The target is a ubiquitin-like protein from Glarea lozoyensis.

Target sequence: MSDNEMSPEEEKPKIDNTILIRLKNQSAQESTFKIKPTTLFEKIINAYAKMHGKKVDTFRFFFDGHRLQATDTPKSLEMADGDLVDVFLEQTGGGC

Starting binder: SDEKMDILIELFKELFKILKKDFDEKKFDDIFEKIFGLVDPESREEMEEEYPLFKEYIKKLYKEKKKGKNKEKTEKKILRTLSILLNYYLVIIQ

This is the structural model for those sequences.
């Protein structure tokens, strides 16, 4: 009889349910967010705008060539740990 | 809420200040507990494993900085870790 293969203790692993998402603006400044894959991007957008002292509609966020919506999640976008989101300023007319 | 975000940002500014000067472990612990206190009890329960790891990791880095021949490198690690933690809390407290 070969050695008793230890029945795997069915360790209920606490699944690490967070990933890192990197937001990079036109000046190559990065902000890293540790979030759950189910987190609405609305929360990331709000936090980003707050840190920059701007309104949420100041920025556009792009992943894989597509503009992100506040209702998107890393899961719905199939993001992986370490993925990059590009951030652009929304163009507003005005000024002389 | 915006008020919680403002409080959180001010607490992190205080953390950045103490890490740039002489490390005051008591003040660090006090500030960190205030930060954790902004999080709803339900969310705190979910963070139970991660919260002490971040806190202890930052203390470890500070002690390495104080001893260290790599002060600048360690300071960069502290600043990066605090930045990620700030963003993490900004999401959670909403």
């Amino acid at each position: 009889m070969s050695d008793n293969e230890m029945s795997p203790e069915e360790e209920k692993p606490k699944i690490d349910n967070t990933i890192l998402i990197r937001l990079k603006n036109q000046s190559a400044q990065e902000s890293t967010f540790k979030i759950k894959p189910t987190t609405l991007f609305e929360k990331i957008i709000n936090a980003y705008a707050k840190m920059h002292g701007k309104k949420v509609d100041t920025f556009r966020f792009f992943f894989d060539g597509h503009r992100l919506q506040a209702t998107d999640t890393p899961k719905s976008l199939e993001m992986a740990d370490g993925d990059l989101v590009d951030v652009f300023l929304e163009q507003t007319g005005g000024g002389c | 809420s915006d008020e919680k975000m403002d409080i959180l940002i001010e607490l992190f500014k205080e953390l950045f200040k103490i890490l740039k000067k002489d490390f005051d472990e008591k003040k660090f612990d006090d500030i960190f507990e205030k930060i954790f206190g902004l999080v709803d009890p339900e969310s705190r329960e979910e963070m139970e494993e991660e919260y002490p790891l971040f806190k202890e990791y930052i203390k470890k880095l500070y002690k390495e900085k104080k001893k260290g021949k790599n002060k600048e490198k360690t300071e960069k690690k502290i600043l990066r870790t605090l930045s990620i933690l700030l963003n993490y809390y900004l999401v959670i407290i909403q």

Every structure and every shift in binding described here comes from prediction, not measurement.

Q: What happens when the binder's Glu56 goes to Tyr in helix 3, and Tyr88 to Ser in helix 4?

A: The pair is predicted to improve binding and becomes the baseline. Tyr88 lay against the target's Lys34, whereas serine hydrogen-bonds to that residue's backbone, which a small side chain may approach more easily. Position 56 has no lasting contact either way, but neither change is tested alone.

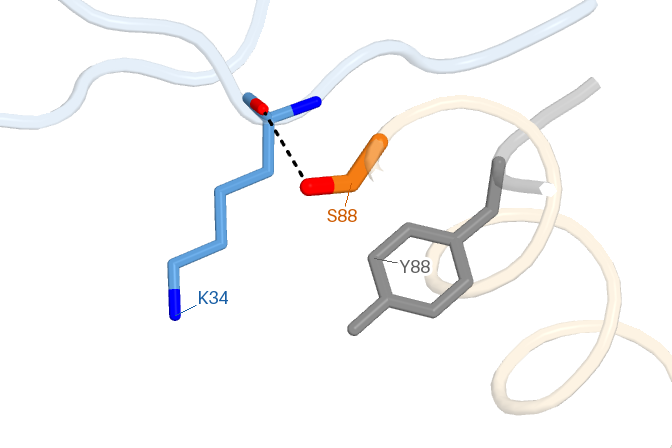
Tyr88 to Ser beside target Lys34, with the old side chain gray, the new one orange and target residues blue. Each close-up shows one of several predicted models, with close polar atoms joined by dashes; the text follows the consensus of the predictions, so the two can differ.

Q: What about Lys59 to Arg, in helix 3?

A: Computed binding goes up, and Arg59 is kept. Neither side chain holds a steady contact with the target, so the contacts leave the gain unexplained.

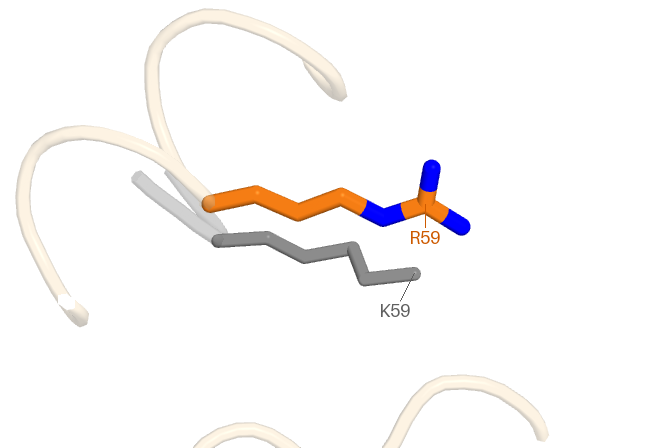
Lys59 to Arg, with no target residue near enough to draw.

Q: How does Glu50 to Lys, on the same helix, fare?

A: It is predicted to destabilize the complex severely and is dropped. In the baseline, Glu50 rests on the target's Lys34 and forms a salt bridge with it. The variant has no reliable pose, plausibly because attraction gives way to repulsion between lysines.

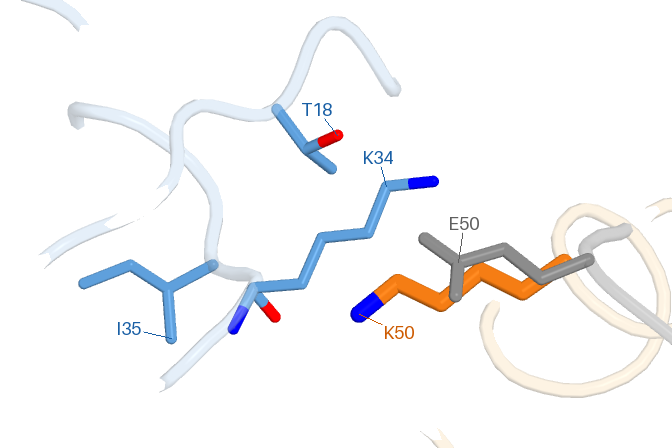
Glu50 to Lys, overlaid on the earlier pose, with target Thr18, Lys34 and Ile35.

Q: And Glu50 to Leu, together with Leu86 to Arg in helix 4?

A: This design is superior by the score and becomes the baseline. Leu50 gives up the salt bridge but still lies against the target's Lys34, whose long hydrocarbon stem can suit a nonpolar partner. Arg86 only grazes the target's Met51, where leucine had packed. The binder also shifts, bringing its Phe54 against Lys34 and its Leu53 and Tyr56 against the target's Lys12. That broader packing may explain the gain, which belongs to the pair.

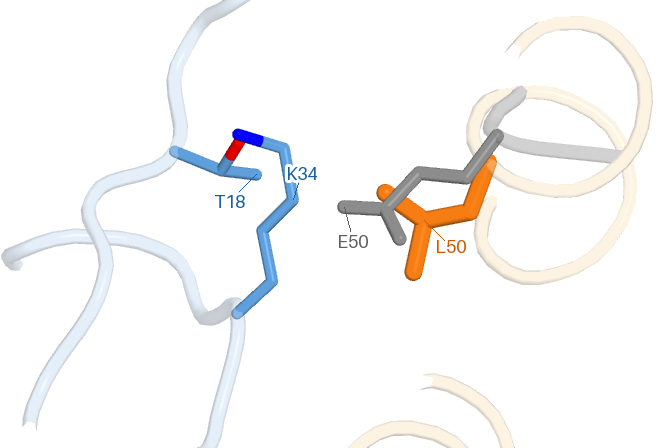
Glu50 to Leu near target Thr18 and Lys34, with the old binder overlaid on the new pose.

Q: Suppose Leu50 goes to Gly, and Arg80 in helix 4 to Lys?

A: Computed binding goes down, so the baseline stays. Glycine has no side chain to offer the target's Lys34, and the binder's Glu46, Leu53 and Phe54 lose their packing too. Lys80 gives up only a faint touch on the target's Thr32. Glycine, which also tends to loosen helices, is the likelier cause.

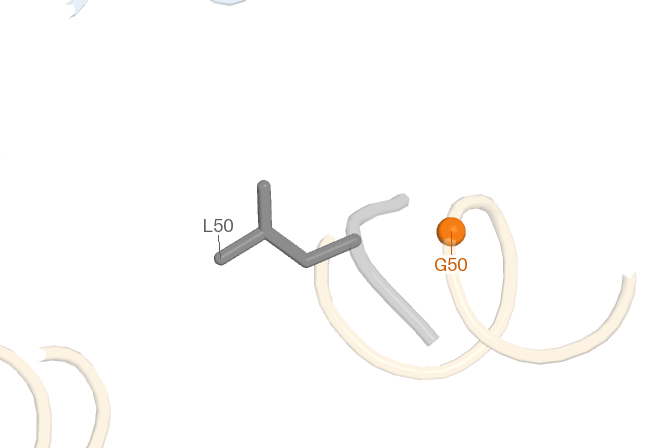
Leu50 to Gly, with the old binder overlaid on the new pose and no target residue in range.

Q: What comes of Leu50 to Arg, with Leu90 to Phe in helix 4?

A: The pair is predicted to be very harmful and is discarded. No dependable pose emerges. Arginine would put positive charge by the target's Lys34, as lysine did, while phenylalanine might crowd the target's Ala47 and Met51, where Leu90 fits. Either could contribute.

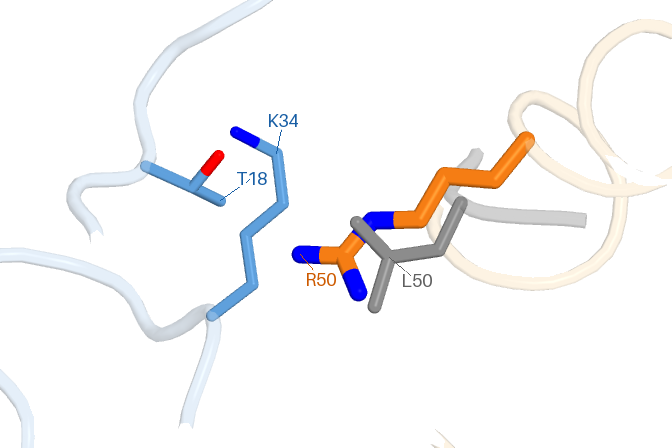
Leu50 to Arg, overlaid on the earlier pose, with target Thr18 and Lys34.

Q: What if Tyr57 goes to Glu and Arg59 back to Lys, both in helix 3?

A: The design is about level by the score and is not adopted. Neither position engages the target before or after, although the binder's Glu46 stops packing against the target's Lys36. Arg59's earlier advantage may therefore depend on context, or be offset here by Glu57.

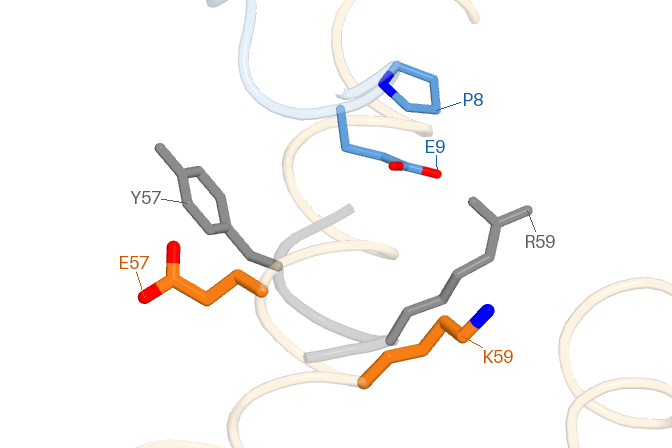
Tyr57 to Glu and Arg59 to Lys, with target Pro8 and Glu9.

Q: What does Asn87 to Asp do in helix 4?

A: Computed binding hardly moves, and Asn87 stays. Asparagine hydrogen-bonds to the backbone of the target's Thr32 and touches its Phe33 and Met51. Aspartate, lacking the amide donor, keeps only Phe33. A new hydrogen bond from the binder's Glu49 to the target's Asn17 may compensate.

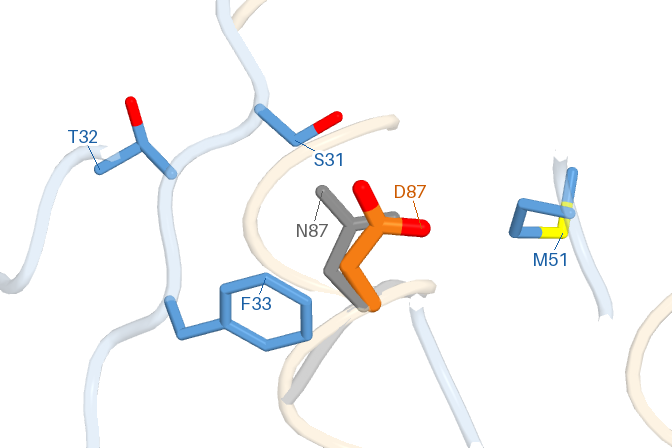
Asn87 to Asp among target Ser31, Thr32, Phe33 and Met51.

Q: How about Tyr56 to Arg, along with Leu90 to Tyr?

A: These changes are predicted to impair binding and are left behind. Tyr56 lies across the target's Glu11 and Lys12; arginine holds neither, and the binder's Leu53 also leaves Lys12. Tyr90 retains the target's Met51 but loses Ala47. Packing thins at both sites, so the blame cannot be assigned to one.

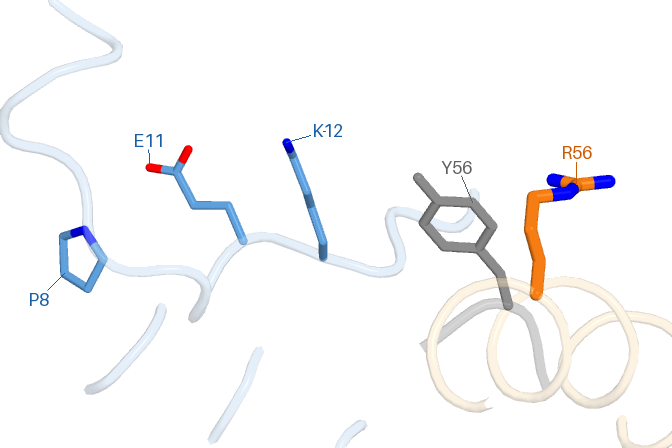
Tyr56 to Arg near target Pro8, Glu11 and Lys12.

Q: Where does Arg86 to Trp lead?

A: It is inferior by the score, so Arg86 remains. Tryptophan loses even arginine's light touch on the target's Met51. Contacts appear elsewhere, including a salt bridge from the binder's Glu49 to the target's Lys36. However, the binder's Asp6 and Ile9 let go of the target's Lys50, and its Gln94 loses a hydrogen bond to the target's Lys43 backbone. The bulky ring may disturb how the helices sit.

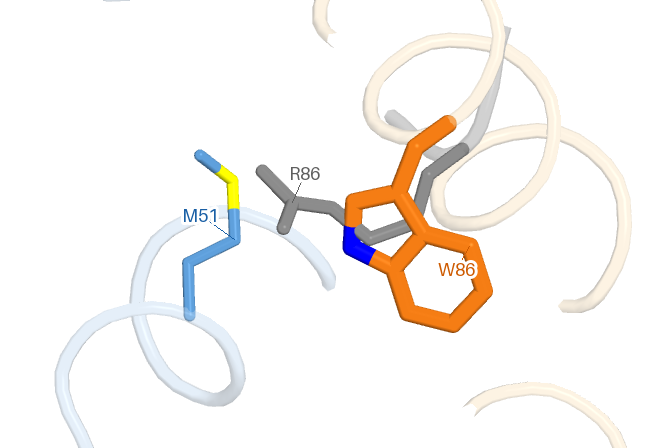
Arg86 to Trp beside target Met51.

Q: What follows from Tyr57 to Arg and Asn87 to Phe?

A: Computed binding falls sharply, and neither is kept. Position 57 still has no stable contact. Phe87 reaches the target's Leu23, Ser31, Phe33, Ala47 and Tyr48, but forfeits the Thr32 hydrogen bond. Meanwhile, the binder's Val91 leaves Phe33 and its Leu53 leaves the target's Lys12. Since Asp87 lost that bond harmlessly, wedging by the ring seems a better explanation, though Arg57 may contribute.

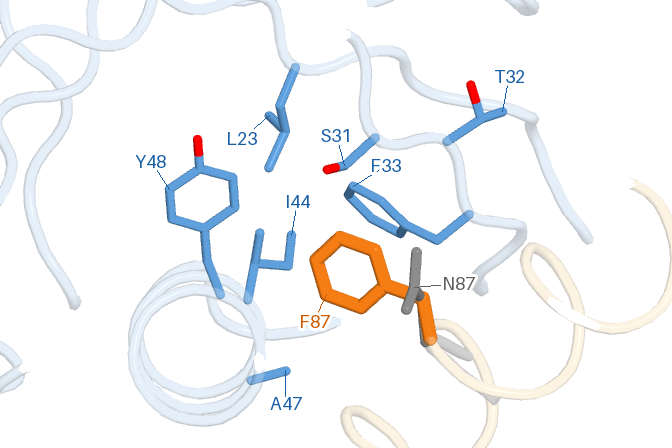
Asn87 to Phe among target residues including Leu23, Phe33, Ala47 and Tyr48.

Q: And Glu45 to Lys in helix 3, with Leu79 to Met in helix 4?

A: The pair is predicted to be harmless, and the baseline stands. Neither position has a persistent partner on the target, which may be why even a charge reversal is tolerated. The binder's Glu46 again loses its packing on the target's Lys36.

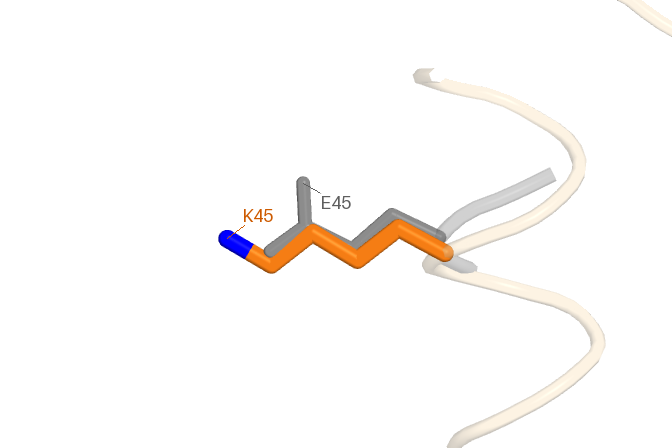
Glu45 to Lys, with no target residue close enough to show.

Q: In helix 1, what is the effect of Met5 to Glu and Ile9 to Gln?

A: Predicted binding is much the same, so neither carries forward. Glu5 leans on the target's Lys50 as methionine did, while Gln9 merely brushes it, and the binder's Gln94 loses its hydrogen bonds. New links may balance this: the binder's Glu49 and Lys63 form salt bridges with the target's Lys36 and Glu10 respectively, and its Arg59 bonds to the target's Glu9 backbone.

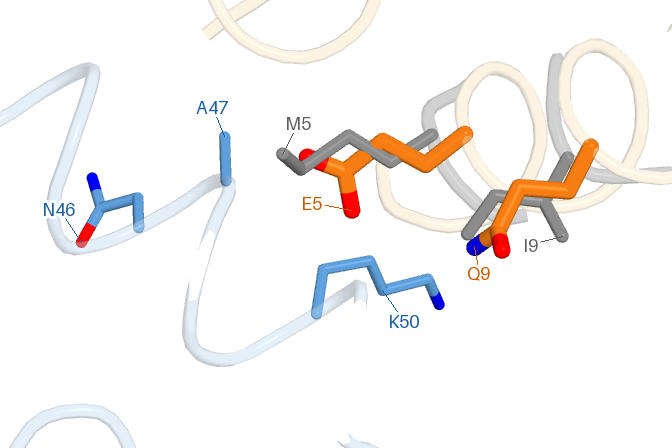
Met5 to Glu and Ile9 to Gln, with target Asn46, Ala47 and Lys50.

Q: What if Tyr56 goes to Phe and Ser88 to Asn?

A: The design is far inferior by the score and is set aside. Asn88 preserves the hydrogen bond to the target's Lys34 backbone, but Phe56 holds neither Glu11 nor Lys12 of the target. The pose moves, and the binder's Glu46, Leu50 and Leu53 lose their packing. Tyrosine's hydroxyl may suit that charged patch, or the larger Asn88 may displace the binder.

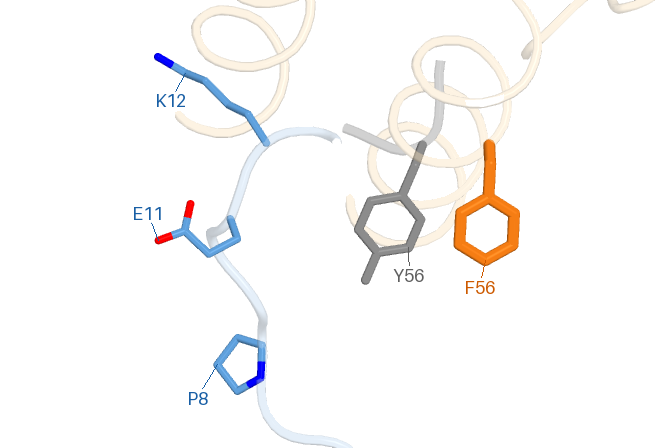
Tyr56 to Phe near target Pro8, Glu11 and Lys12.

Q: How do Asp6 to Asn, in helix 1, and Leu50 to Val turn out?

A: They are predicted to destabilize the complex and are not retained. Asp6's salt bridge with the target's Lys50 becomes a hydrogen bond. Valine seems too short to reach the target's Lys34, and, as with glycine, the binder's Leu53 and Phe54 lose contact. Both changes may cost something.

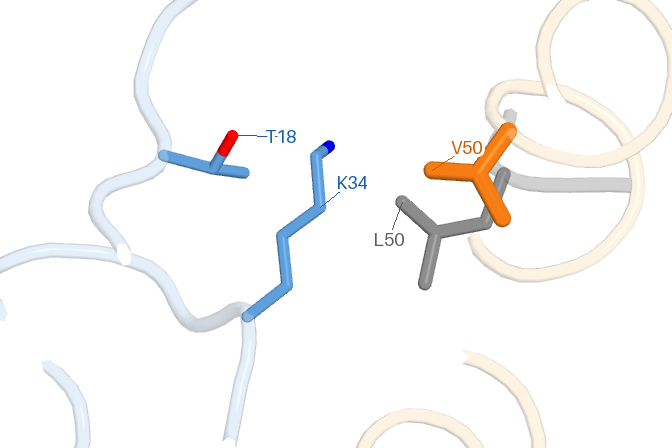
Leu50 to Val near target Thr18 and Lys34.

Q: What of Leu53 to Tyr in helix 3, paired with Arg80 to Lys?

A: Computed binding is essentially unchanged, and the baseline holds. Tyr53 trades the target's Lys12 for its Ile15 and Lys34, perhaps making up for packing lost by the binder's Glu46 and Leu50. Lys80 skims the target's Thr32 as arginine did, which supports suspecting Gly50 in the earlier pairing.

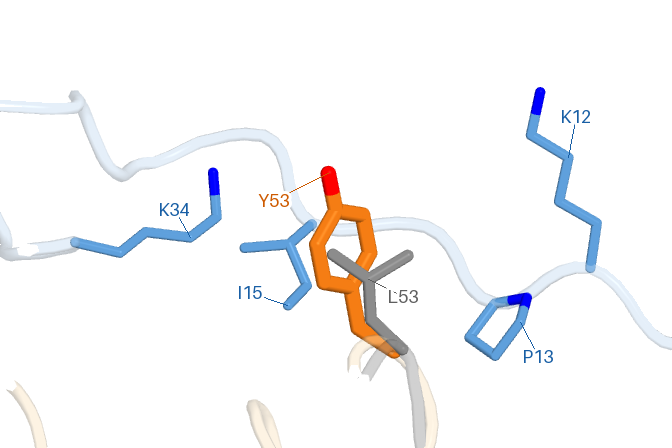
Leu53 to Tyr among target Lys12, Pro13, Ile15 and Lys34.

The best design overall is the fourth, which carries Leu50, Tyr56, Arg59, Arg86 and Ser88. It is predicted to bind far better than the start, with a confidently modelled interface.

Final binder: SDEKMDILIELFKELFKILKKDFDEKKFDDIFEKIFGLVDPESREEMEELYPLFKYYIRKLYKEKKKGKNKEKTEKKILRTLSILRNSYLVIIQ

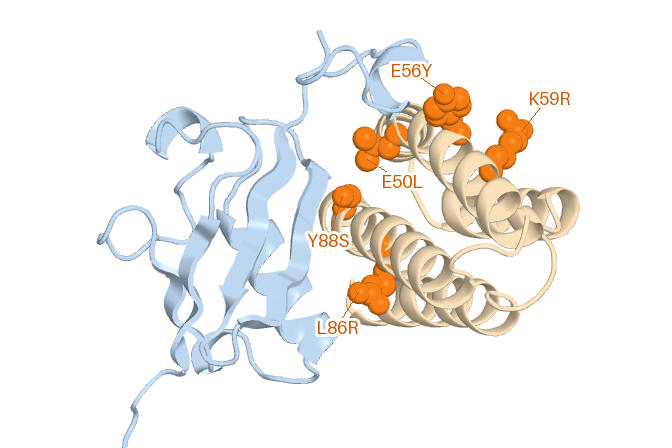
The final complex, with the target pale blue, the binder pale orange and side chains that differ from the start as orange spheres.

For this target, the predictions favor packing against its lysines. On binder helix 3, that means leucine at 50 and phenylalanine at 54 against Lys34, and tyrosine at 56 against Glu11 and Lys12. Position 53 accepts leucine or tyrosine, and Glu46 pairs with the target's Lys36.

On helix 4, they favor a small hydrogen-bonding residue at 88 for the target's Lys34 backbone, and asparagine or aspartate at 87. Aliphatic Ile84, Leu90 and Val91 cover the target's surface around Thr32, Phe33, Ala47 and Met51, though 84 and 91 are never varied. At the edges, the binder's Asp6 pairs with the target's Lys50, and its Gln94 bonds to the target's Lys43 and Asn46.

The predictions argue against positive charge at binder position 50 and tryptophan at 86. Less certainly, because these changes come in pairs, they discourage glycine or valine at 50, aromatic rings at 87 or 90, and replacing Tyr56.